Designing a nanobody against a toxin from Vandammella animalimorsus

The target is a toxin from Vandammella animalimorsus: MPVNYQLTNQAVADLASIWEYSANQWGIAQAERYVRLIDQACQALGAGRLQGQSAEAIRSGYHKYVIGQHLLFYRHQGSNPLLIVRILHQRMDAARHLE

The starting nanobody, numbered sequentially along its chain: EVQLVESGGGLVQPGGSLRLSCAASGYTSSISVMGWYRQAPGKGREFVAAILGEFFTSYADSVKGRFTISRDNSKNTVYLQMNSLRAEDTAVYYCAARRAGSGRFDYWGQGTQVTVSS

Modelled complex:
């Protein structure tokens, strides 16, 4: 199976926190549905079926895409799959959390 | 309270395969992430693989392409398929689980020995 995207370790931790918060608020079924939507967005971005906005003002070469209450921050890796760097809540200061 | 029980370890030749299982029991509804760590003699515990829900997986670089983590939600069981085993994969493999809200792995199994030797 082709791999359309990769996650940083920080992005995996972001997803775990999102799942845990969602499960606590709305139950496990809703948490799994929400993170599946995030996976689908990441796959579509990696395949070129979706395109985020430039986040150049925050970090050179970065892009962002809104999904639910979160922003997917990603960058391209040349011939490698698209890299999801962070998945941050929309109210978070992205400049302080991108590295 | 959650209990994790590993199985499937053993002795295997280099290039061989093993499939580890970890069954979770007790109050499992709040477990977000399950994963595998390993510890070789005289070394610290090393991350191997983790799975969130049904489909988000993460692997250590040393095992990418050779190991596959999967989860059977109907049995509260996580698996580690280990292919193309090497001598450096010899270790005790521990199942681990992260409870919602904890931010860390709170639950650990007893470990299962994997030995890769001629």
């Amino acid at each position: 199976m082709p791999v359309n995207y990769q996650l940083t370790n920080q992005a995996v931790a972001d997803l775990a926190s999102i799942w845990e918060y969602s499960a606590n608020q709305w139950g496990i079924a809703q948490a799994e549905r929400y993170v599946r939507l995030i996976d689908q967005a990441c796959q579509a971005l990696g395949a070129g079926r979706l395109q985020g906005q430039s986040a150049e003002a925050i970090r050179s070469g970065y892009h962002k895409y809104v999904i639910g209450q979160h922003l997917l921050f990603y960058r391209h890796q040349g011939s490698n799959p698209l890299l999801i760097v962070r998945i941050l809540h929309q109210r978070m200061d992205a400049a302080r959390h991108l590295e | 309270e959650v209990q994790l029980v590993e199985s499937g370890g053993g002795l295997v030749q280099p290039g061989g395969s093993l499939r580890l299982s970890c069954a979770a029991s007790g109050y499992t509804s709040s477990i977000s992430v399950m994963g595998w760590y390993r510890q070789a003699p005289g070394k610290g515990r090393e991350f191997v693989a983790a799975i969130l829900g049904e489909f988000f997986t993460s692997y250590a670089d040393s095992v990418k392409g050779r190991f596959t983590i999967s989860r059977d939600n109907s049995k509260n069981t996580v698996y580690l398929q280990m292919n193309s085993l090497r001598a450096e994969d010899t270790a005790v493999y521990y199942c681990a689980a992260r409870r919602a809200g904890s931010g860390r792995f709170d639950y650990w199994g007893q470990g299962t020995q994997v030995t890769v030797s001629s």

All structures and effects on binding here are computed predictions, not measurements.

The first step is R98→H in the binder's CDR3, and the variant is predicted to lose affinity. Histidine is shorter than arginine and mostly uncharged, but neither design docks convincingly, so no particular contact can be blamed.

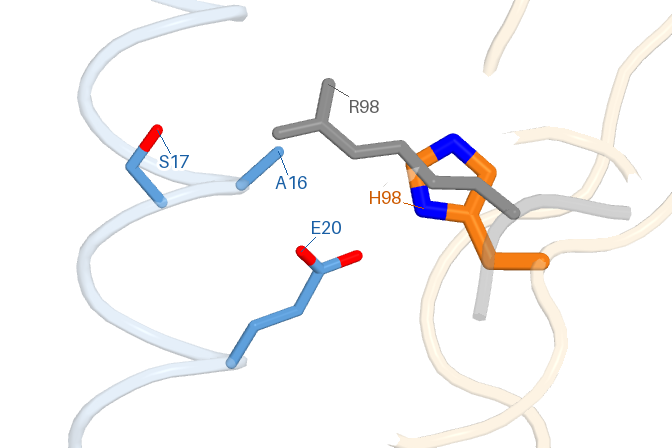
R98→H near target A16, S17 and E20, with the old side chain gray, the new one orange and target residues blue. Dashes in these pictures mark polar contacts in a single prediction; some don't hold up in repeat predictions, and the text doesn't count them.

Next is F55→Y in CDR2, which is expected to bind about as strongly as the starting design. The mutation only adds a hydroxyl to the ring, and the binder's placement stays uncertain.

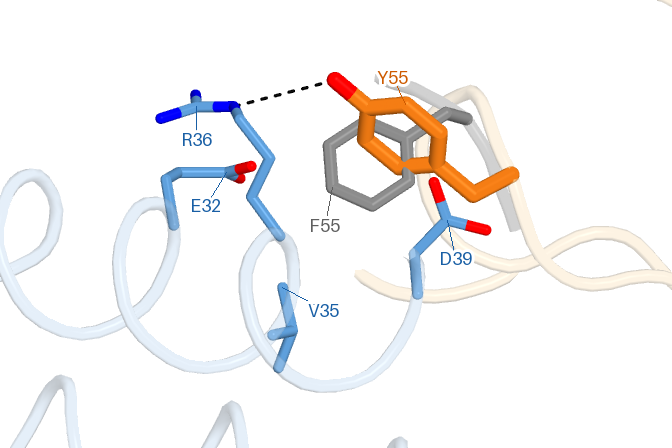
F55→Y near target E32, V35, R36 and D39.

For L52→F with F55→L, both in CDR2, the computed verdict is detrimental. The pair trades the positions of an aromatic and an aliphatic side chain. Without a reliable docking geometry, I cannot say which change costs more.

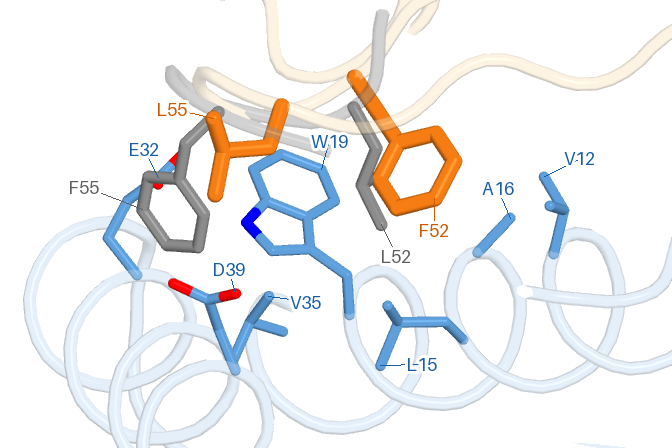
L52→F and F55→L near target V12, L15, A16, W19, V35 and D39.

Following E54→P in CDR2, the complex is predicted to be less stable. Proline removes a charge and restricts the backbone, but with the binder still unsettled there are no contacts to explain the loss.

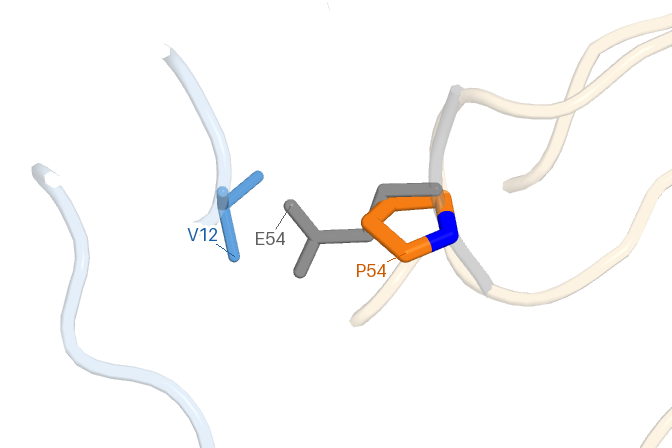
E54→P near target V12, with the old binder laid onto the new pose.

With G53→F in CDR2, predicted affinity rises above that of the starting design. The binder now adopts a credible pose, with the new ring against target W19. Glycine has no side chain to offer a tryptophan, so this aromatic contact plausibly helps fix the binder in place. The variant becomes the current lead.

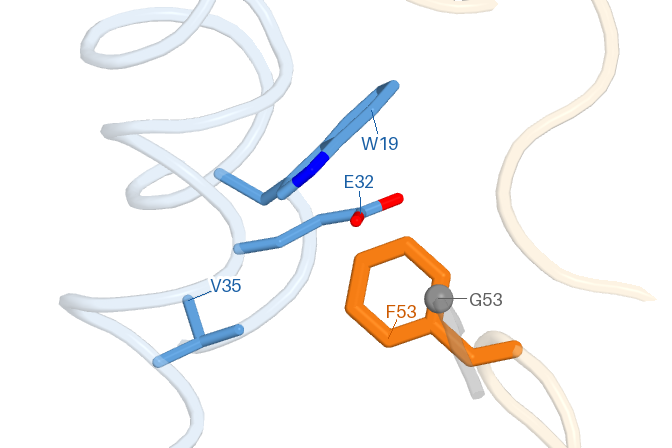
G53→F near target W19, E32 and V35.

The variant combining Y59→D in CDR2 with R98→K in CDR3 loses predicted affinity, and its pose becomes uncertain. In the current lead, binder Y59 has no consistent contact with the toxin, whereas R98 hydrogen-bonds to target S17 and forms a salt bridge with E20. Lysine keeps the charge but lacks arginine's forked head for bridging partners. That may matter, though Y59→D could also contribute.

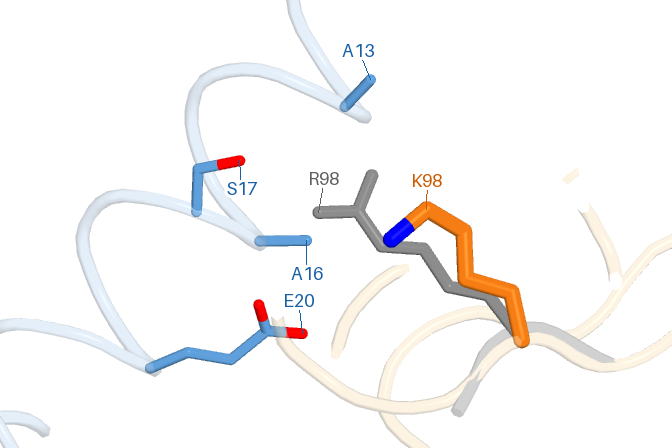
R98→K near target A13, A16, S17 and E20, with the variant laid onto the earlier design's pose.

F56→N in CDR2 is predicted to bind far more weakly than the current lead. Binder F56 lies against target L7, L15, V35 and D39, a largely hydrophobic patch. A small polar amide is a poor substitute for a ring there, which probably explains why the binder no longer finds a clear position.

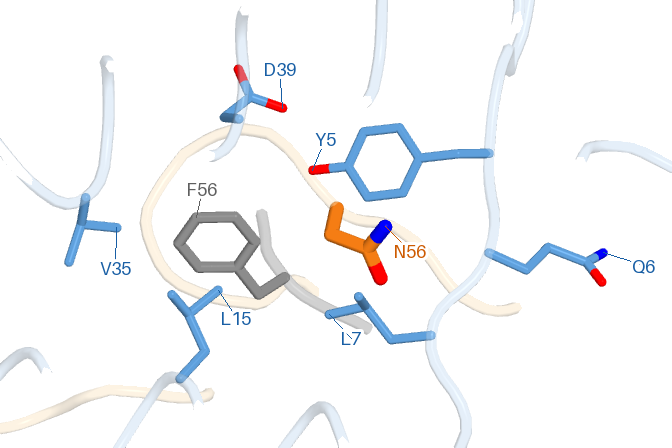
F56→N near target Y5, Q6, L7, L15, V35 and D39.

L52→I in CDR2 comes out as strongly detrimental in the prediction. The leucine rests on target L15 and A16, and with isoleucine the docking becomes unreliable. Both are hydrophobic and equal in size, so I suspect shape: isoleucine branches closer to the backbone and may not fit against this helix.

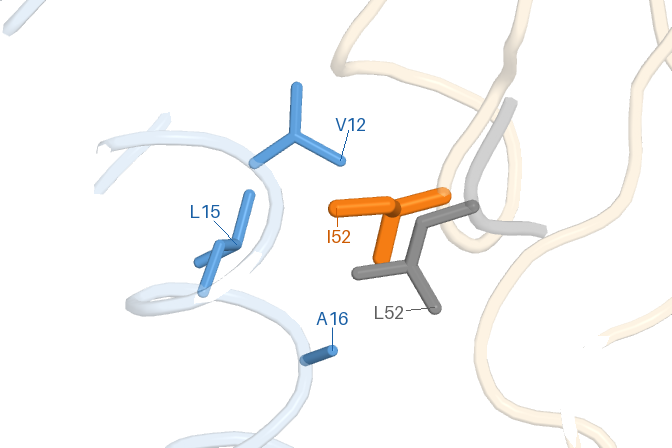
L52→I near target V12, L15 and A16.

After S58→K in CDR2 together with A100→D in CDR3, the modelled complex is far less stable and has no well-defined geometry. Binder S58 had hydrogen-bonded to the backbone of target L7 and N9, and A100 had rested against target E20. Lysine may be too long for the first site, and aspartate would put like charges together at the second. This step cannot separate the two.

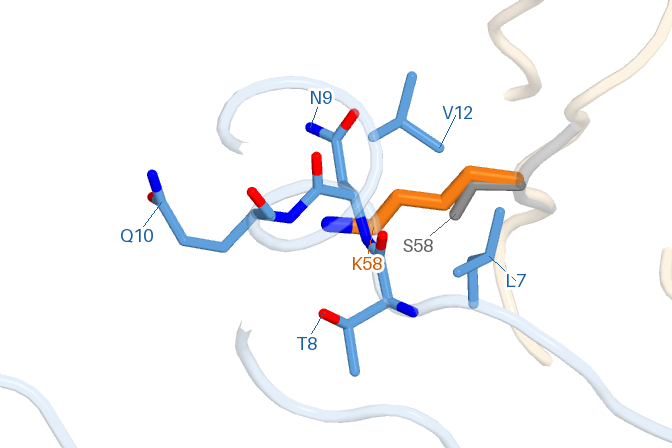
S58→K near target L7, T8, N9, Q10 and V12, with the variant laid onto the earlier design's pose.

The predicted affinity of A100→R in CDR3 climbs above the current lead's. Alanine touched only target E20, while arginine also reaches W19. The extra surface is a plausible reason. A positive charge should also sit comfortably near the glutamate, though it forms no salt bridge. This mutation is carried forward alongside G53→F.

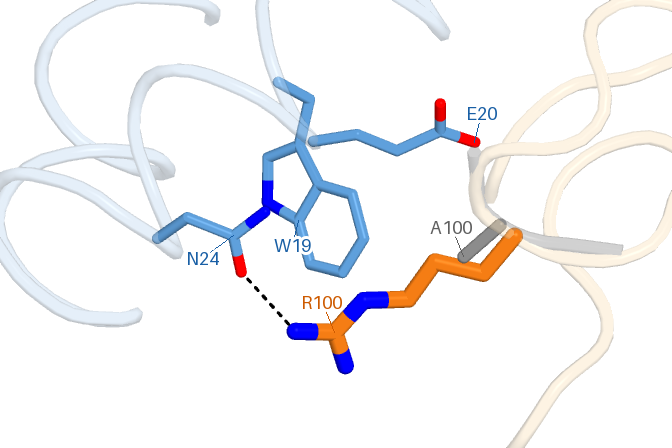
A100→R near target W19, E20 and N24.

The R98→M variant, again in CDR3, is expected to lose affinity. The hydrogen bond to target S17 and the salt bridge with E20 both go, and methionine merely grazes A13. Binder S32 also loses its hydrogen bond to E20. Methionine has length but no charge or hydrogen-bond donor, and with the histidine result this suggests that the site favors arginine's long, charged side chain.

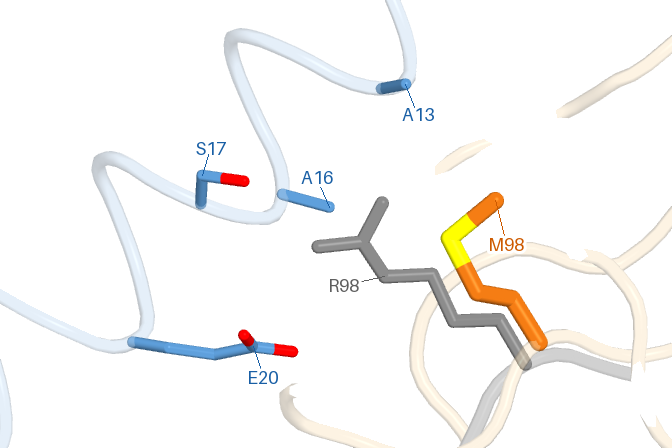
R98→M near target A13, A16, S17 and E20.

Combining V33→Y in CDR1 with F55→I in CDR2 gives a binder predicted to bind more weakly than the current lead. Tyrosine extends the valine's contact with target V12 to A13 and A16. However, position 55 gives up its contact with target R36 and only brushes D39, and the bond from binder S32 to target E20 is lost. Either mutation could be responsible, and the wider footprint at 33 does not rescue the pair.

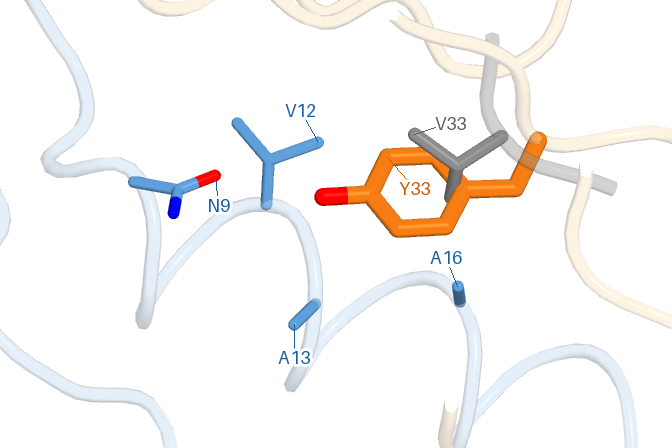
V33→Y near target N9, V12, A13 and A16.

For F56→V in CDR2, the computed effect is severely detrimental, and the binder again fails to settle. Valine is hydrophobic but presumably too short to span target L7, L15, V35 and D39. Taken with the asparagine result, this suggests the patch needs bulk as well as a nonpolar surface.

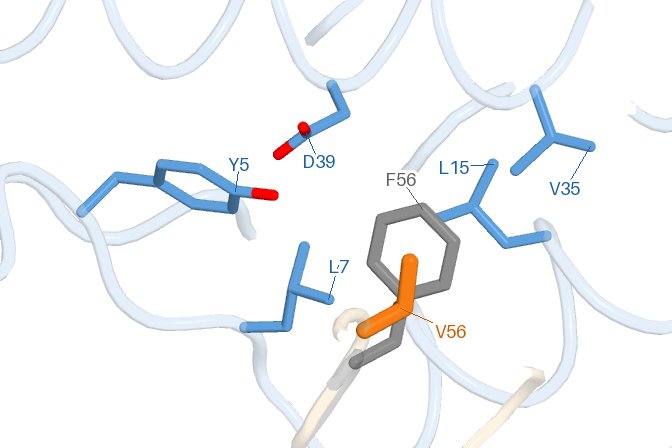
F56→V near target Y5, L7, L15, V35 and D39.

Following S58→K on its own, the complex is predicted to be much less stable, with no dependable pose. This CDR2 mutation is therefore enough for a large loss, and the earlier pair says little about A100→D. Serine's short hydroxyl suits a close approach to the backbone of target L7 and N9, where lysine probably has no room.

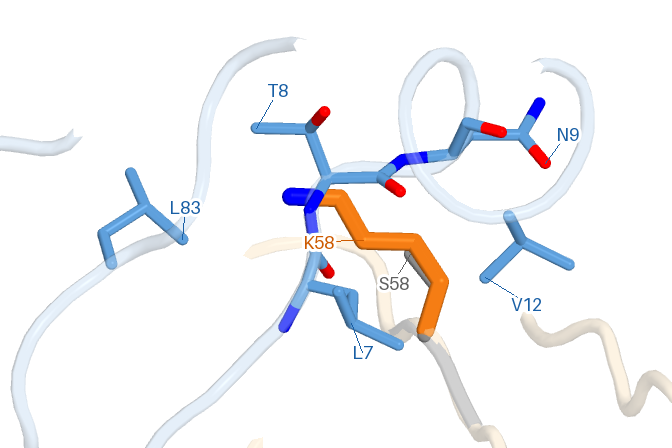
S58→K near target L7, T8, N9, V12 and L83, with the variant laid onto the earlier design's pose.

F55→R in CDR2 lifts predicted affinity above the current lead's. The phenylalanine lay against target R36, whereas arginine forms a salt bridge with D39, and binder S58 gains a contact with target T8. The tyrosine, leucine and isoleucine tried here offered no charge to pair with the aspartate, so the salt bridge is the likely benefit. This becomes the current lead.

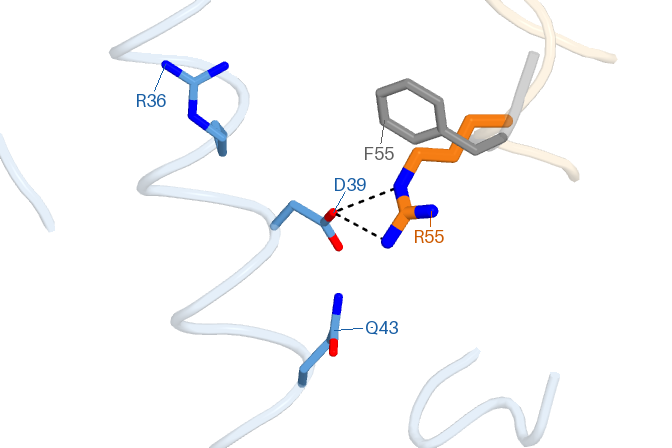
F55→R near target R36, D39 and Q43.

The variant with R100→K and F105→Y, both in CDR3, gains affinity in the prediction. Binder R100 by now touches only target E20, and lysine does the same. F105 had no lasting contact, and tyrosine just skims target N9. Such small differences do not really explain the gain, and neither mutation can be credited alone. Both are kept.

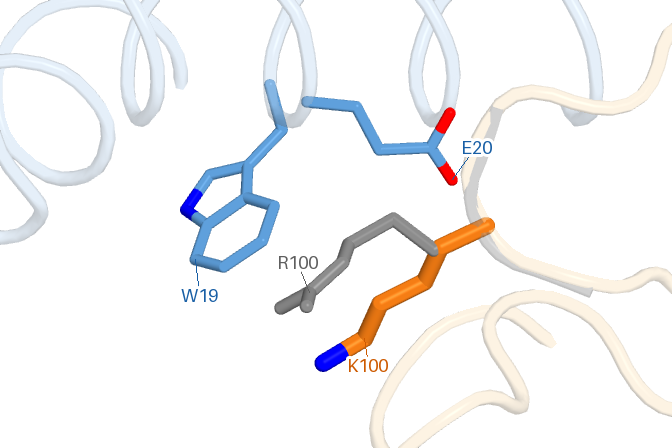
R100→K near target W19 and E20.

K100→N in CDR3 is expected to bind about as strongly as the current lead. Asparagine still lies against target E20, although binder S58 loses its contact with target T8. A positive charge therefore seems dispensable at position 100. The lead keeps its lysine.

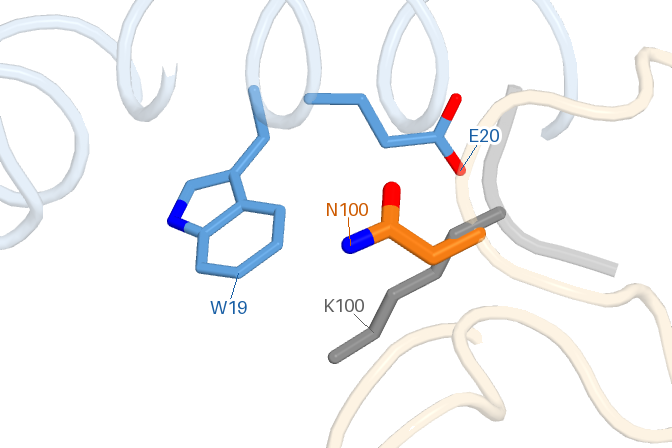
K100→N near target W19 and E20.

The best design overall carries G53→F, F55→R, A100→K (by way of arginine) and F105→Y. It is predicted to bind far better than the start, though confidence in its modelled interface is only moderate.

Its sequence is: EVQLVESGGGLVQPGGSLRLSCAASGYTSSISVMGWYRQAPGKGREFVAAILFERFTSYADSVKGRFTISRDNSKNTVYLQMNSLRAEDTAVYYCAARRKGSGRYDYWGQGTQVTVSS

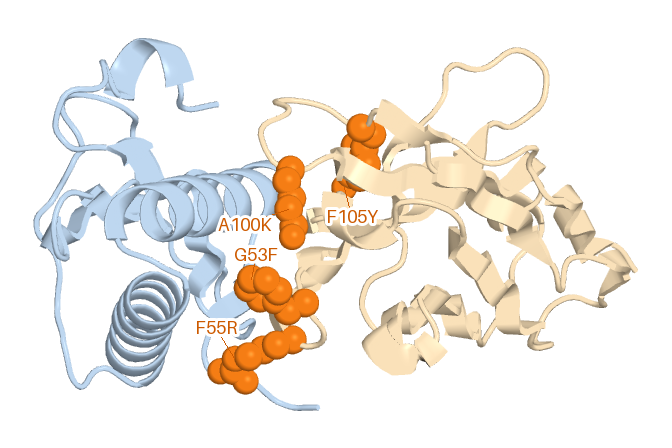
The whole final complex, with the target pale blue, the binder pale orange and side chains that differ from the start as orange spheres.

For this toxin, the predictions favor a hydrophobic core supplied by the binder's CDR2: a large ring at 56 against target L7, L15 and V35, leucine at 52 against L15 and A16, and phenylalanine at 53 against W19. Around it they favor specific polar partners: arginine at 55 for target D39, arginine at 98 for S17 and E20, and a small serine at 58 for the backbone of L7 and N9.

In the model, binder S32 and the backbone of G101 also hydrogen-bond to target E20, and binder V33 covers target V12. The framework contributes too, with Y37 and F47 meeting target N9 and K64 bonding to target Q6, though no step tests these. Binder position 100 is more forgiving: arginine is favored over alanine, and asparagine does about as well as lysine.

The predictions argue most strongly against shrinking the binder's F56, putting isoleucine at 52 or placing a long lysine at 58. They also disfavor replacing R98 and, without a structural explanation, proline at 54.